# Reviewing a minibinder against an archaeal thioredoxin family protein

The binder covers a largely hydrophobic patch on a thioredoxin family protein from Archaea, made up of a short helix and the loops around it. Two helices of the 93-residue binder lie against this surface. Every structure and binding effect described here comes from computation, not experiment.

Target sequence: MTKPKVTVFTMPQCPKCPAAKELVKQVGESLDIDIEEVDIKEDMVKGLQFGVASTPSVAVNEKLISRGEVPDREELIAQIKRAIG

Starting binder: SDEPYPSPEAERFIIELARELILKILRKLGREGAELRREVENREHMSAREALRLLRLAVRMARDNGVELSRNDAEAARILVRILRRIVRREAQ

The predicted pose of the binder on its target:
Amino acid sequence: MTKPKVTVFTMPQCPKCPAAKELVKQVGESLDIDIEEVDIKEDMVKGLQFGVASTPSVAVNEKLISRGEVPDREELIAQIKRAIG
Amino acid sequence: SDEPYPSPEAERFIIELARELILKILRKLGREGAELRREVENREHMSAREALRLLRLAVRMARDNGVELSRNDAEAARILVRILRRIVRREAQ
């Protein structure tokens, strides 16, 4: 059984990025997920491969579910639950 | 590619990433890149065409001066060049 991976794409000078990271951390306290945080200035390849064009962006596995905003908590949880197989 | 033309916001984001990579490469060049680095740092606006030219120039300068880019930076440069070329072609009609 493979648990979902949630990736938060950030960059320096990103006012909403701390809130996105905190939300994902909080959701991970109640759902069994792997969390990865990617600074796209340090790893541009990963950001570009996921099609990131704004920050924060959040992906569940390989699918961006939120672009340029902090995702809705309930929508994030729903997307994670869909990924649990 | 069947991807939609990037929105103006996405295009600006791509240009900003290119600018950051250009500056990273020019910093690795040290003295050889210092004049161009200052020019890029002081530039308020950069078109996709300018970003493409400057990114290719920075990569060439690194090669010509024996400065090795990390694997990630080299791959990012290749991806950004491809995207910027697509933006430039679509703007030219």
């Amino acid at each position: 059984m493979t648990k979902p991976k949630v990736t938060v794409f950030t960059m320096p000078q990103c006012p909403k990025c701390p809130a996105a990271k905190e939300l994902v951390k909080q959701v991970g306290e109640s759902l069994d997920i792997d969390i990865e945080e990617v600074d796209i200035k340090e790893d541009m390849v990963k950001g570009l491969q996921f099609g990131v064009a704004s920050t924060p962006s959040v992906a569940v596995n390989e699918k961006l579910i939120s672009r340029g905003e902090v995702p809705d908590r309930e929508e994030l949880i729903a997307q994670i639950k869909r990924a649990i197989g | 590619s069947d991807e939609p033309y990037p929105s103006p916001e996405a295009e600006r984001f791509i240009i900003e990433l290119a600018r950051e990579l250009i500056l990273k490469i020019l910093r690795k060049l040290g003295r050889e890149g210092a004049e161009l680095r200052r020019e890029v740092e002081n530039r308020e606006h950069m078109s996709a065409r300018e970003a493409l030219r400057l990114l290719r120039l920075a990569v060439r300068m690194a090669r010509d001066n024996g400065v090795e880019l990390s694997r990630n930076d080299a791959e990012a440069a290749r991806i950004l060049v491809r995207i910027l070329r697509r933006i430039v072609r679509r703007e030219a009609q």

On binder helix 1, F13 rests against target M11, I40 and the loop from V52 to T55. Binder L17 meets target I40 and M44, binder L21 also meets M44, and binder E20 forms a salt bridge with target K41. From binder helix 4, E75 contacts target V45, A76 contacts target M44, and I79 and L80 share target L48. Each round makes its changes on the binder and is compared with the current lead, initially this design.

## Round 1

F13->L + L17->R + L80->Y is predicted to bind much worse, so the starting design stays. The variant has no reliable docked position, leaving only the old contacts to reason from. Binder position 13 loses its ring, position 17 brings a charge to where hydrophobic target I40 and M44 lay, and position 80 grows beside target L48. Any of these could be responsible.

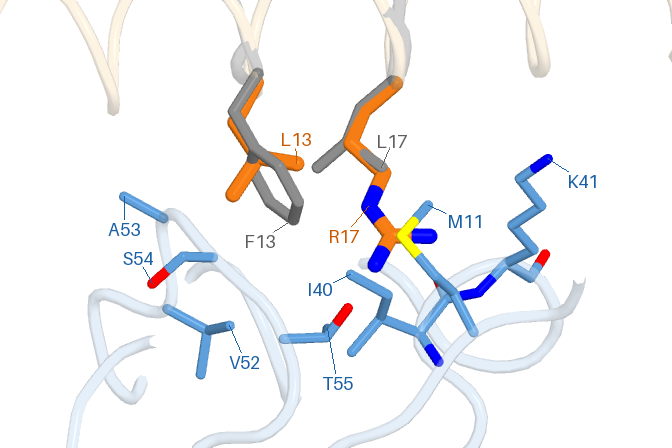
F13->L and L17->R laid onto the earlier pose near target M11, I40 and V52 to T55, with old side chains gray, new ones orange and target residues blue. Dashes in these pictures mark polar contacts in a single prediction; only those that persist from model to model count as bonds in the text.

## Round 2

F13->L + A76->Y + I79->V is predicted to be very harmful, and no dependable complex emerges. The binder side chains that covered the target's V52 loop and L48 both shrink, while a large ring replaces the methyl group facing target M44. Gaps and crowding are both plausible causes.

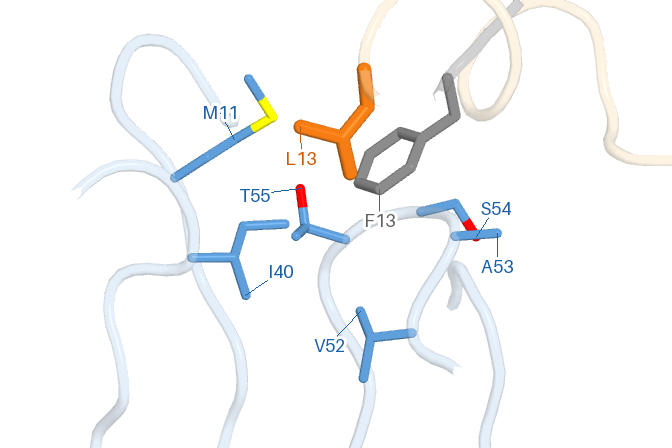
F13->L beside target M11, I40 and V52 to T55.

## Round 3

With F13->I + E20->Y + A76->M, predicted binding is far worse and the binder's placement is uncertain. Tyrosine cannot keep the salt bridge to target K41. As in round 2, binder F13 also becomes aliphatic while A76 grows, so the effects cannot be separated.

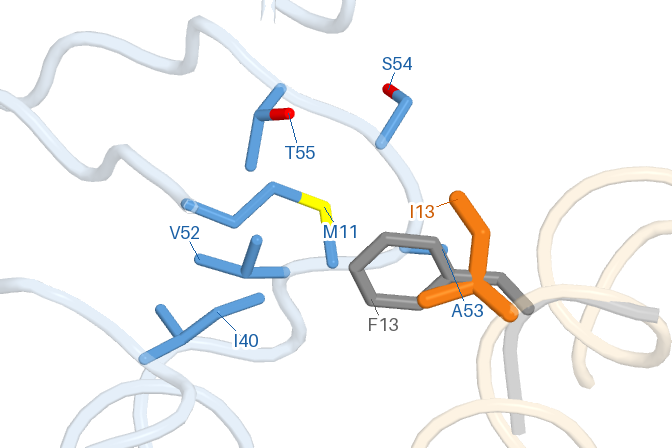
F13->I laid onto the earlier pose, with target M11, I40 and V52 to T55.

## Round 4

E16->R + E20->M + E35->R is predicted to bind better and becomes the current lead. Binder R16 reaches target M11, where glutamate made no steady contact. Binder M20 gives up the salt bridge but lies against both target K41 and M11, suggesting that a flexible nonpolar chain suits their long side chains. Binder R35 makes no lasting target contact.

Elsewhere, binder N72 gains hydrogen bonds to the backbone of target M44 and V45, and binder F13 loses touch with target I40. No single change can take the credit.

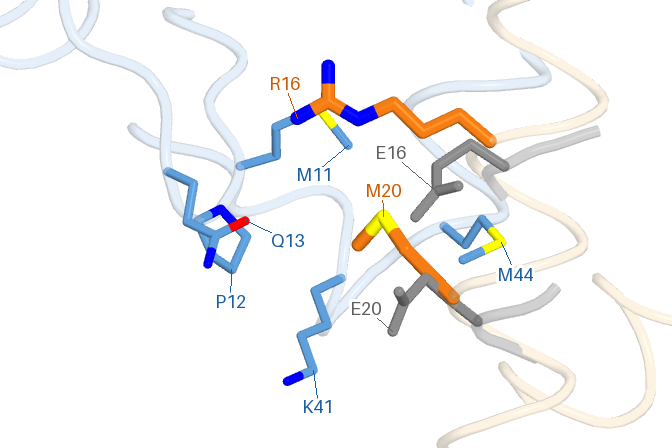
E20->M and E16->R near target M11, P12, Q13, K41 and M44.

## Round 5

M20->F + N72->D is predicted to be harmful, and the round 4 design remains the current lead. Binder F20 keeps target K41 but trades M11 for M44. Binder N72 hydrogen-bonded to target D43 and the backbone of M44 and V45, whereas D72 only grazes V45. Aspartate lacks the amide's hydrogen bond donor and may be repelled by target D43.

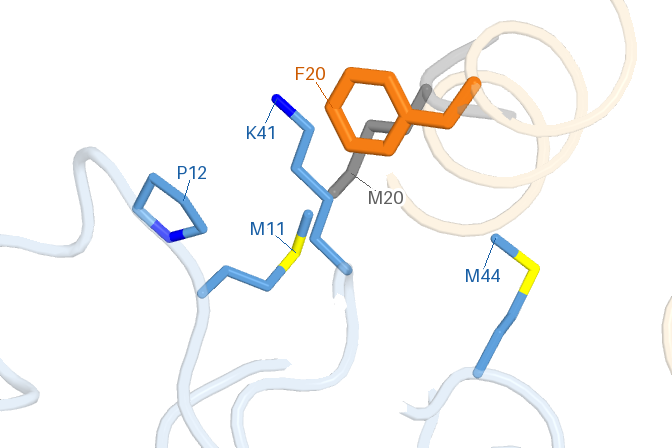
M20->F among target M11, P12, K41 and M44.

## Round 6

Predicted binding is also worse with M20->E + R43->A + N72->E. Binder E20 only brushes target K41 and M44, without recovering its salt bridge. Binder E72 loses the asparagine's hydrogen bonds, again suggesting that an acid fits poorly near target D43. Binder A76 loses target M44 as well, while binder position 43 has no steady contact in either form.

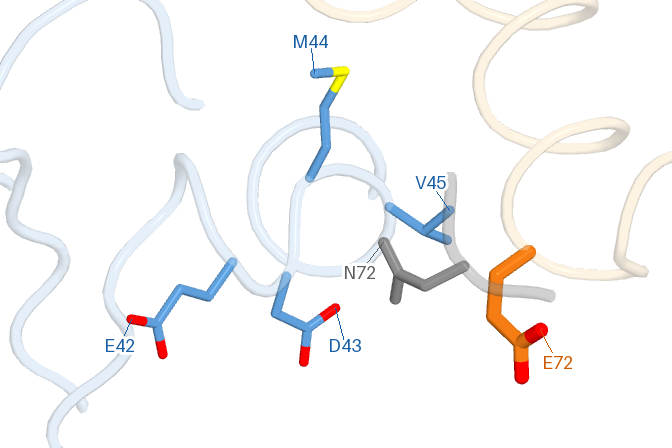
N72->E next to target E42, D43, M44 and V45.

## Round 7

E75->W + A76->W is predicted to be strongly harmful, leaving no credible binding pose. These binder positions sat against target V45 and M44. Adjacent tryptophans probably need more room than exists between binder helix 4 and the target helix.

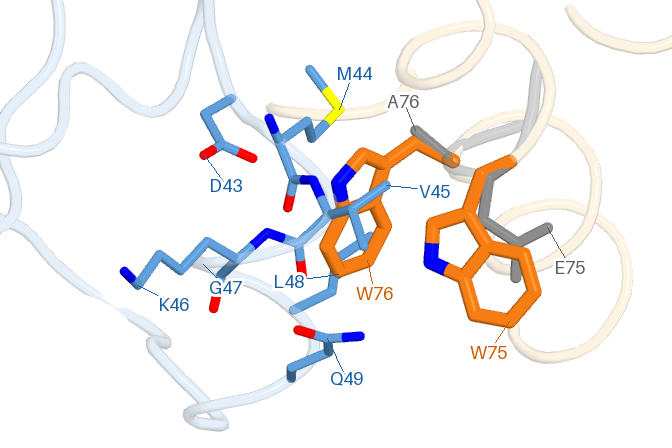
A76->W and E75->W laid onto the earlier pose, along target D43 to Q49.

## Round 8

The pair F13->W + A76->Y is predicted to bind far worse, with no well-defined complex. Binder position 13 stays aromatic but grows against target M11 and the V52 loop. Because tyrosine at binder position 76 could itself crowd target M44, the tryptophan's own effect remains unknown.

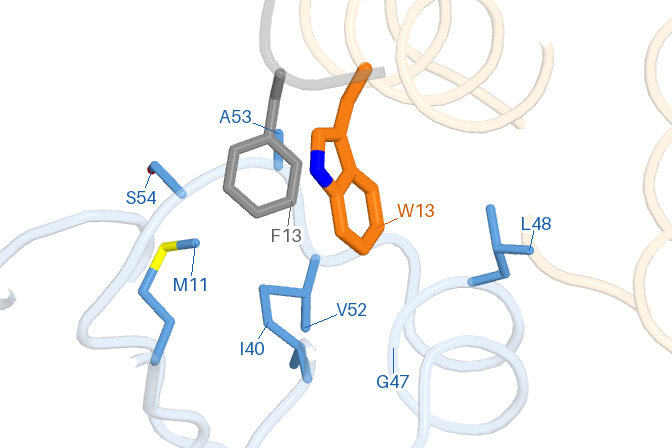
F13->W with target M11, I40, G47, L48 and V52 to S54.

## Round 9

P6->S + L26->Y + N42->R is predicted to be helpful, and all three changes pass into the current lead. None of these binder positions holds a steady target contact before or after. Instead, binder Y5 now lies against target L48 and G51 and hydrogen-bonds to the backbone of V52. Replacing the neighboring proline may free the binder's loop to settle there, though that change is not tested alone.

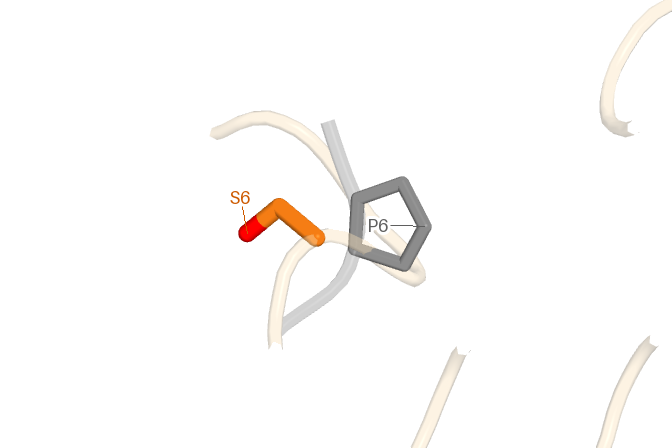
P6->S, with no target residue close enough to be drawn.

## Round 10

L21->Q + E75->D + I83->V is predicted to bind worse and is dropped. Polar binder Q21 keeps little of leucine's contact with target M44, shorter D75 scarcely reaches target V45, and V83 loses a faint contact with target L48. Binder N72 also loses its close fit against target D43 and its hydrogen bond to V45. Together, the changes appear to loosen the hold on the target helix.

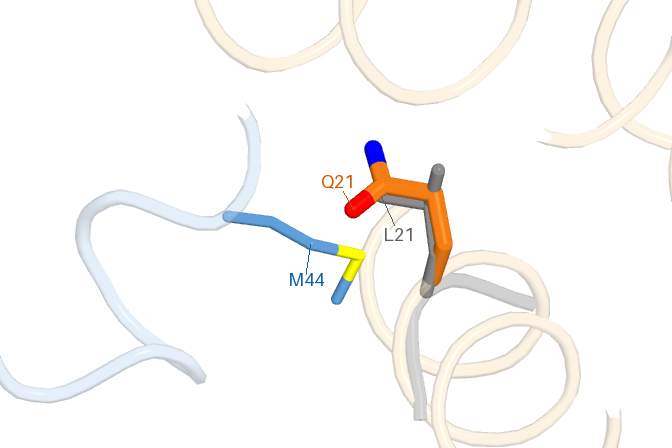
L21->Q beside target M44.

## Round 11

For N72->S + E75->S + L80->Y, the prediction is much worse binding, without a trustworthy pose. Serine may be too short to reproduce either binder N72's hydrogen bonds or binder E75's contact with target V45. Tyrosine at binder position 80, also present in round 1, may be too bulky beside target L48.

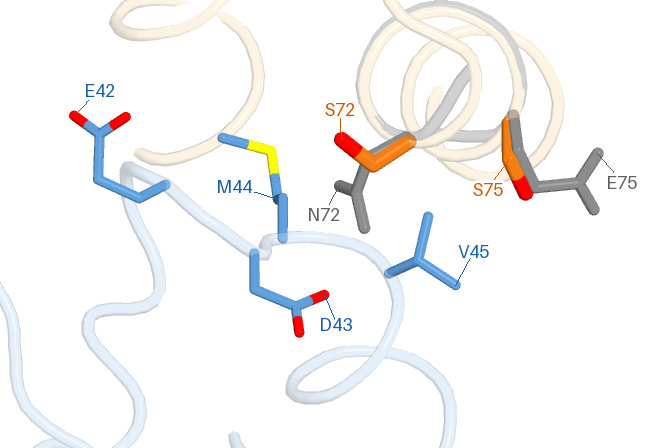
N72->S and E75->S laid onto the earlier pose, near target E42 to V45.

## Round 12

F13->Q + R16->Y + E75->F is predicted to do considerable harm, and the binder cannot be placed with confidence. A polar amide replaces the binder ring covering target M11 and V52 to S54. Stiff rings also replace the flexible binder chains touching target M11 and V45, so the cause is unresolved.

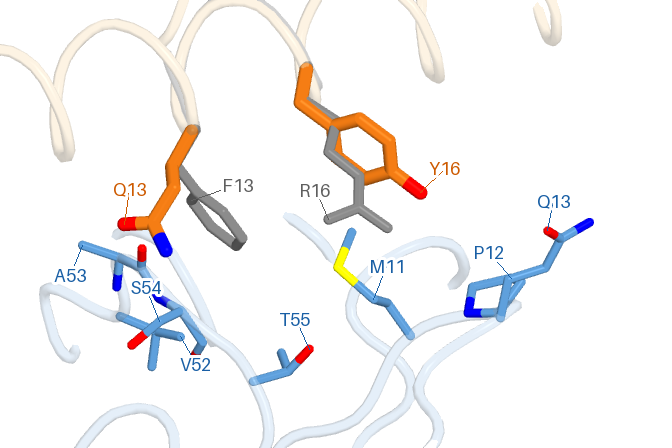
F13->Q and R16->Y laid onto the earlier pose, with target M11 to Q13 and V52 to T55.

## Round 13

The combination F13->L + L21->N + E75->F is predicted to bind far worse, again with no settled pose. Leucine lacks the broad face that binder F13 offered the target loop. Asparagine at binder position 21, like glutamine earlier, is probably a poor partner for hydrophobic target M44, and binder F75 adds bulk by target V45.

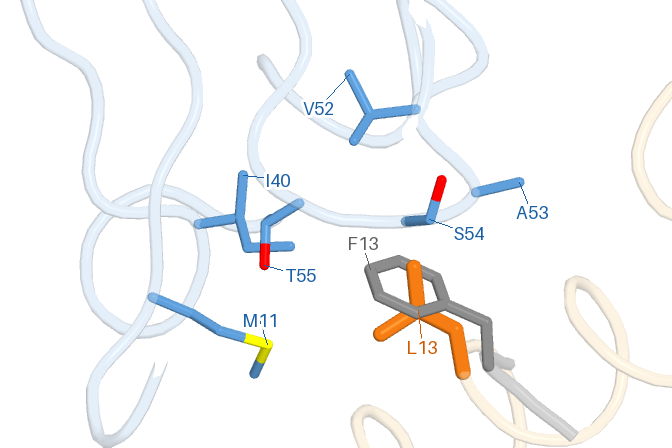
F13->L near target M11, I40 and V52 to T55.

## Round 14

F13->I + L17->A is predicted to be very harmful, and the binder shifts on the target. Binder I13 keeps only target A53, losing M11, V52 and S54. Binder L17 covered target I40, M44 and L48, but alanine just skims the latter two. Binder M20 picks up target M44, while binder Y5 loses target L48, G51 and its hydrogen bond to V52. The larger side chains at 13 and 17 seem jointly to hold helix 1 in place.

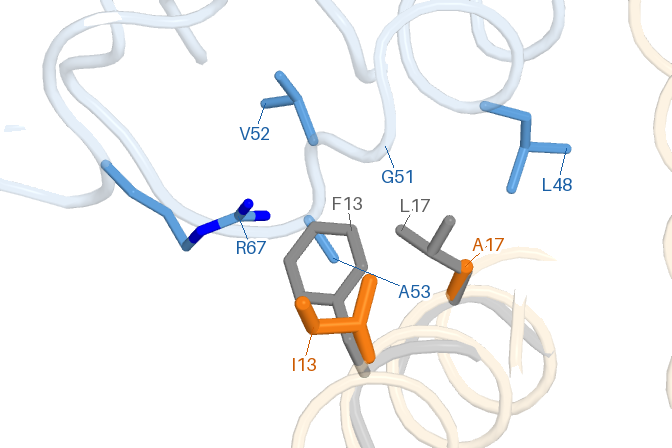
F13->I and L17->A, with the old binder laid onto the new pose, near target L48, G51, V52, A53 and R67.

## Round 15

Much worse binding is predicted for R16->Y + A76->M, which yields no reliable complex even with binder F13 intact. Tyrosine may not follow target M11 as binder R16 did. Methionine joins tyrosine and tryptophan as larger residues at binder position 76 in heavily penalized variants, consistent with tight space against target M44.

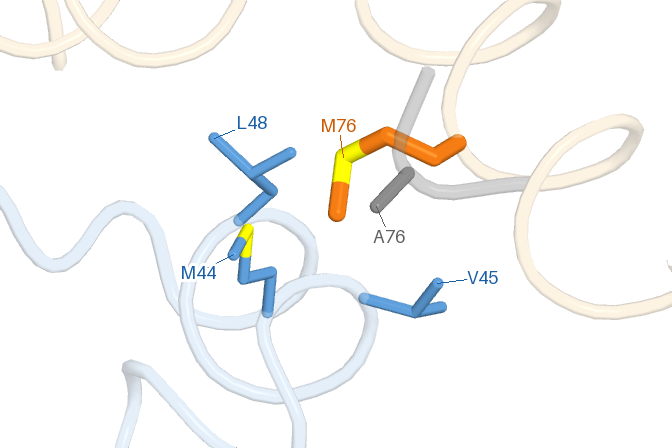
A76->M beside target M44, V45 and L48.

## Round 16

F13->I + M20->V + K24->W is predicted to be severely harmful, and its docking is uncertain. Besides losing the ring at 13, the binder trades M20's reach across target M11 and K41 for a short, branched side chain. It also loses the lysine at 24 that hydrogen-bonded to the backbone of target K41.

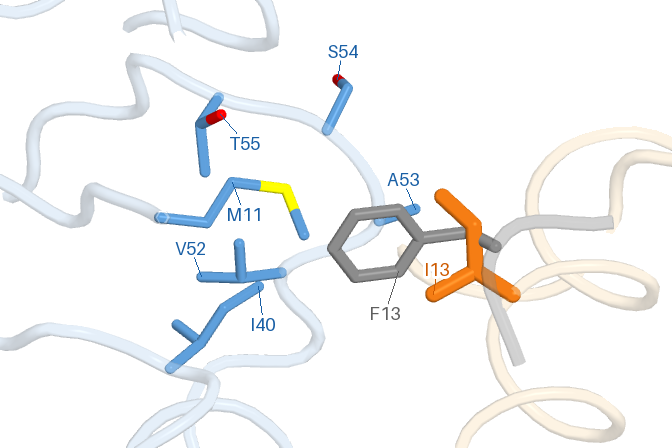
F13->I against target M11, I40 and V52 to T55.

## Round 17

Y5->R + M20->F + L21->M is predicted to bind worse, so the round 9 design is still the current lead. Binder F20 retains target M11 and K41, and binder M21 retains target M44. Binder R5, however, keeps none of tyrosine's contacts with target L48 and G51 to A53, making it a likely contributor. Binder N72 also loses its hydrogen bonds to the target backbone and its close fit against target D43.

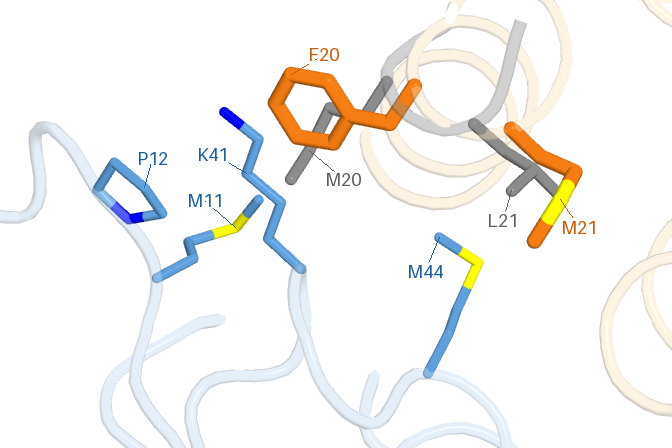
M20->F and L21->M near target M11, P12, K41 and M44.

## Round 18

With F13->T + A76->W + L80->V, the predicted harm is large and no convincing pose remains. Small, polar threonine is unlikely to cover target M11 and the V52 loop as binder F13 did. Binder W76 may crowd target M44, and binder V80 may fall short of target L48.

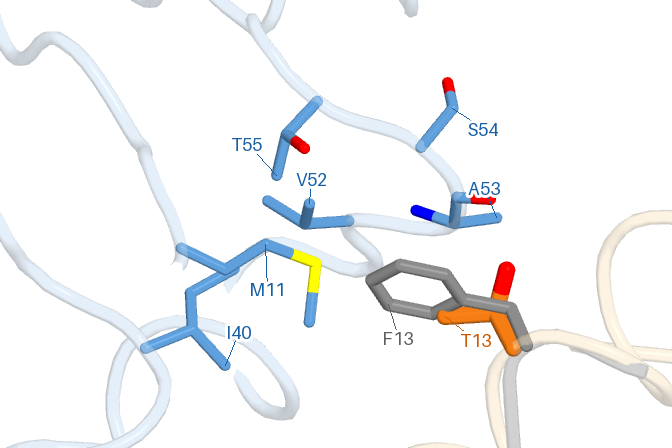
F13->T laid onto the earlier pose, with target M11, I40 and V52 to T55.

## Round 19

L29->A + L80->I is predicted to bind better, and both changes are kept. Binder I80 contacts target L48 as leucine did, and binder position 29 has no steady target contact either way. Binder Y5 gains a hydrogen bond to the backbone of target G47, and binder M20 adds target M44, while binder L17 lets go of target I40 and M44. These mixed adjustments do not clearly explain the gain.

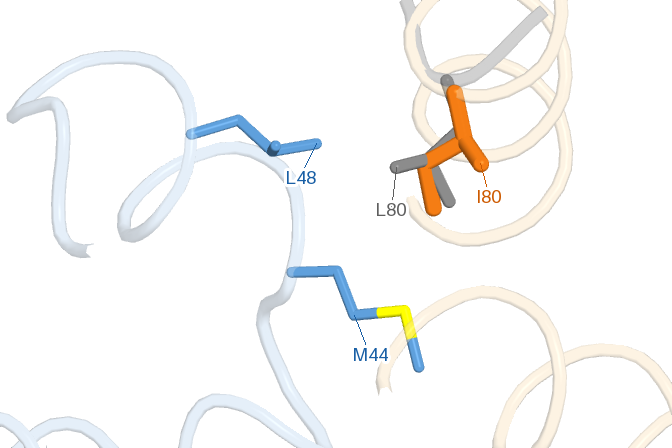
L80->I beside target M44 and L48.

## The resulting design

The round 19 design is the best overall, with a confidently modelled interface and far better predicted binding than the start. It carries P6->S + E16->R + E20->M + L26->Y + L29->A + E35->R + N42->R + L80->I.

Final binder: SDEPYSSPEAERFIIRLARMLILKIYRKAGREGARLRREVERREHMSAREALRLLRLAVRMARDNGVELSRNDAEAARIIVRILRRIVRREAQ

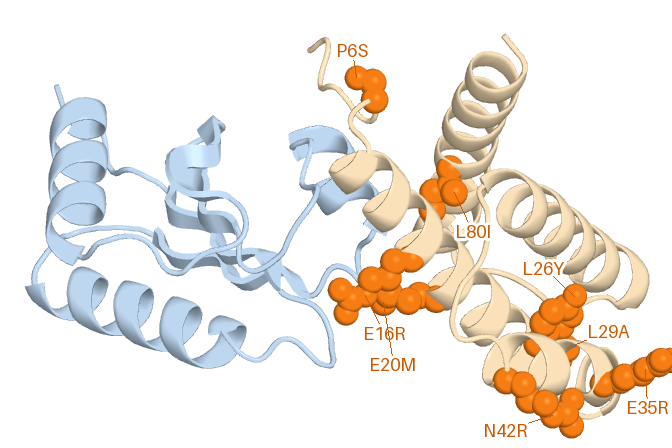
The whole final complex, with the target pale blue, the binder pale orange and side chains that differ from the start shown as orange spheres.

## What this target wants

The predictions favor phenylalanine at binder position 13, spread across target M11 and V52 to S54. Every variant replacing it is predicted to bind far worse, although each carries other changes too. They also favor hydrophobic cover for the target helix, with binder L17, I79 and I80 around target L48, and binder M20, L21 and a small A76 around target M44. Long, flexible binder side chains suit the flanks: R16 and M20 by target M11, and E75 by target V45.

The favored polar contacts mostly reach the target backbone. Binder Y5 bonds to target G47 and V52, binder K24 to target K41, and binder N72 to target M44 and V45, as well as to D43. The original salt bridge to target K41 appears dispensable. Binder R27 sits near that same lysine, a possible repulsion that remains untested.

With the caution that changes are only tested in groups, the predictions argue against bulk at binder position 76, acids or serine at 72, polar amides at 21, and alanine or arginine at 17. They likewise disfavor aromatic rings at binder positions 16, 20, 75 and 80, and giving up the tyrosine at 5.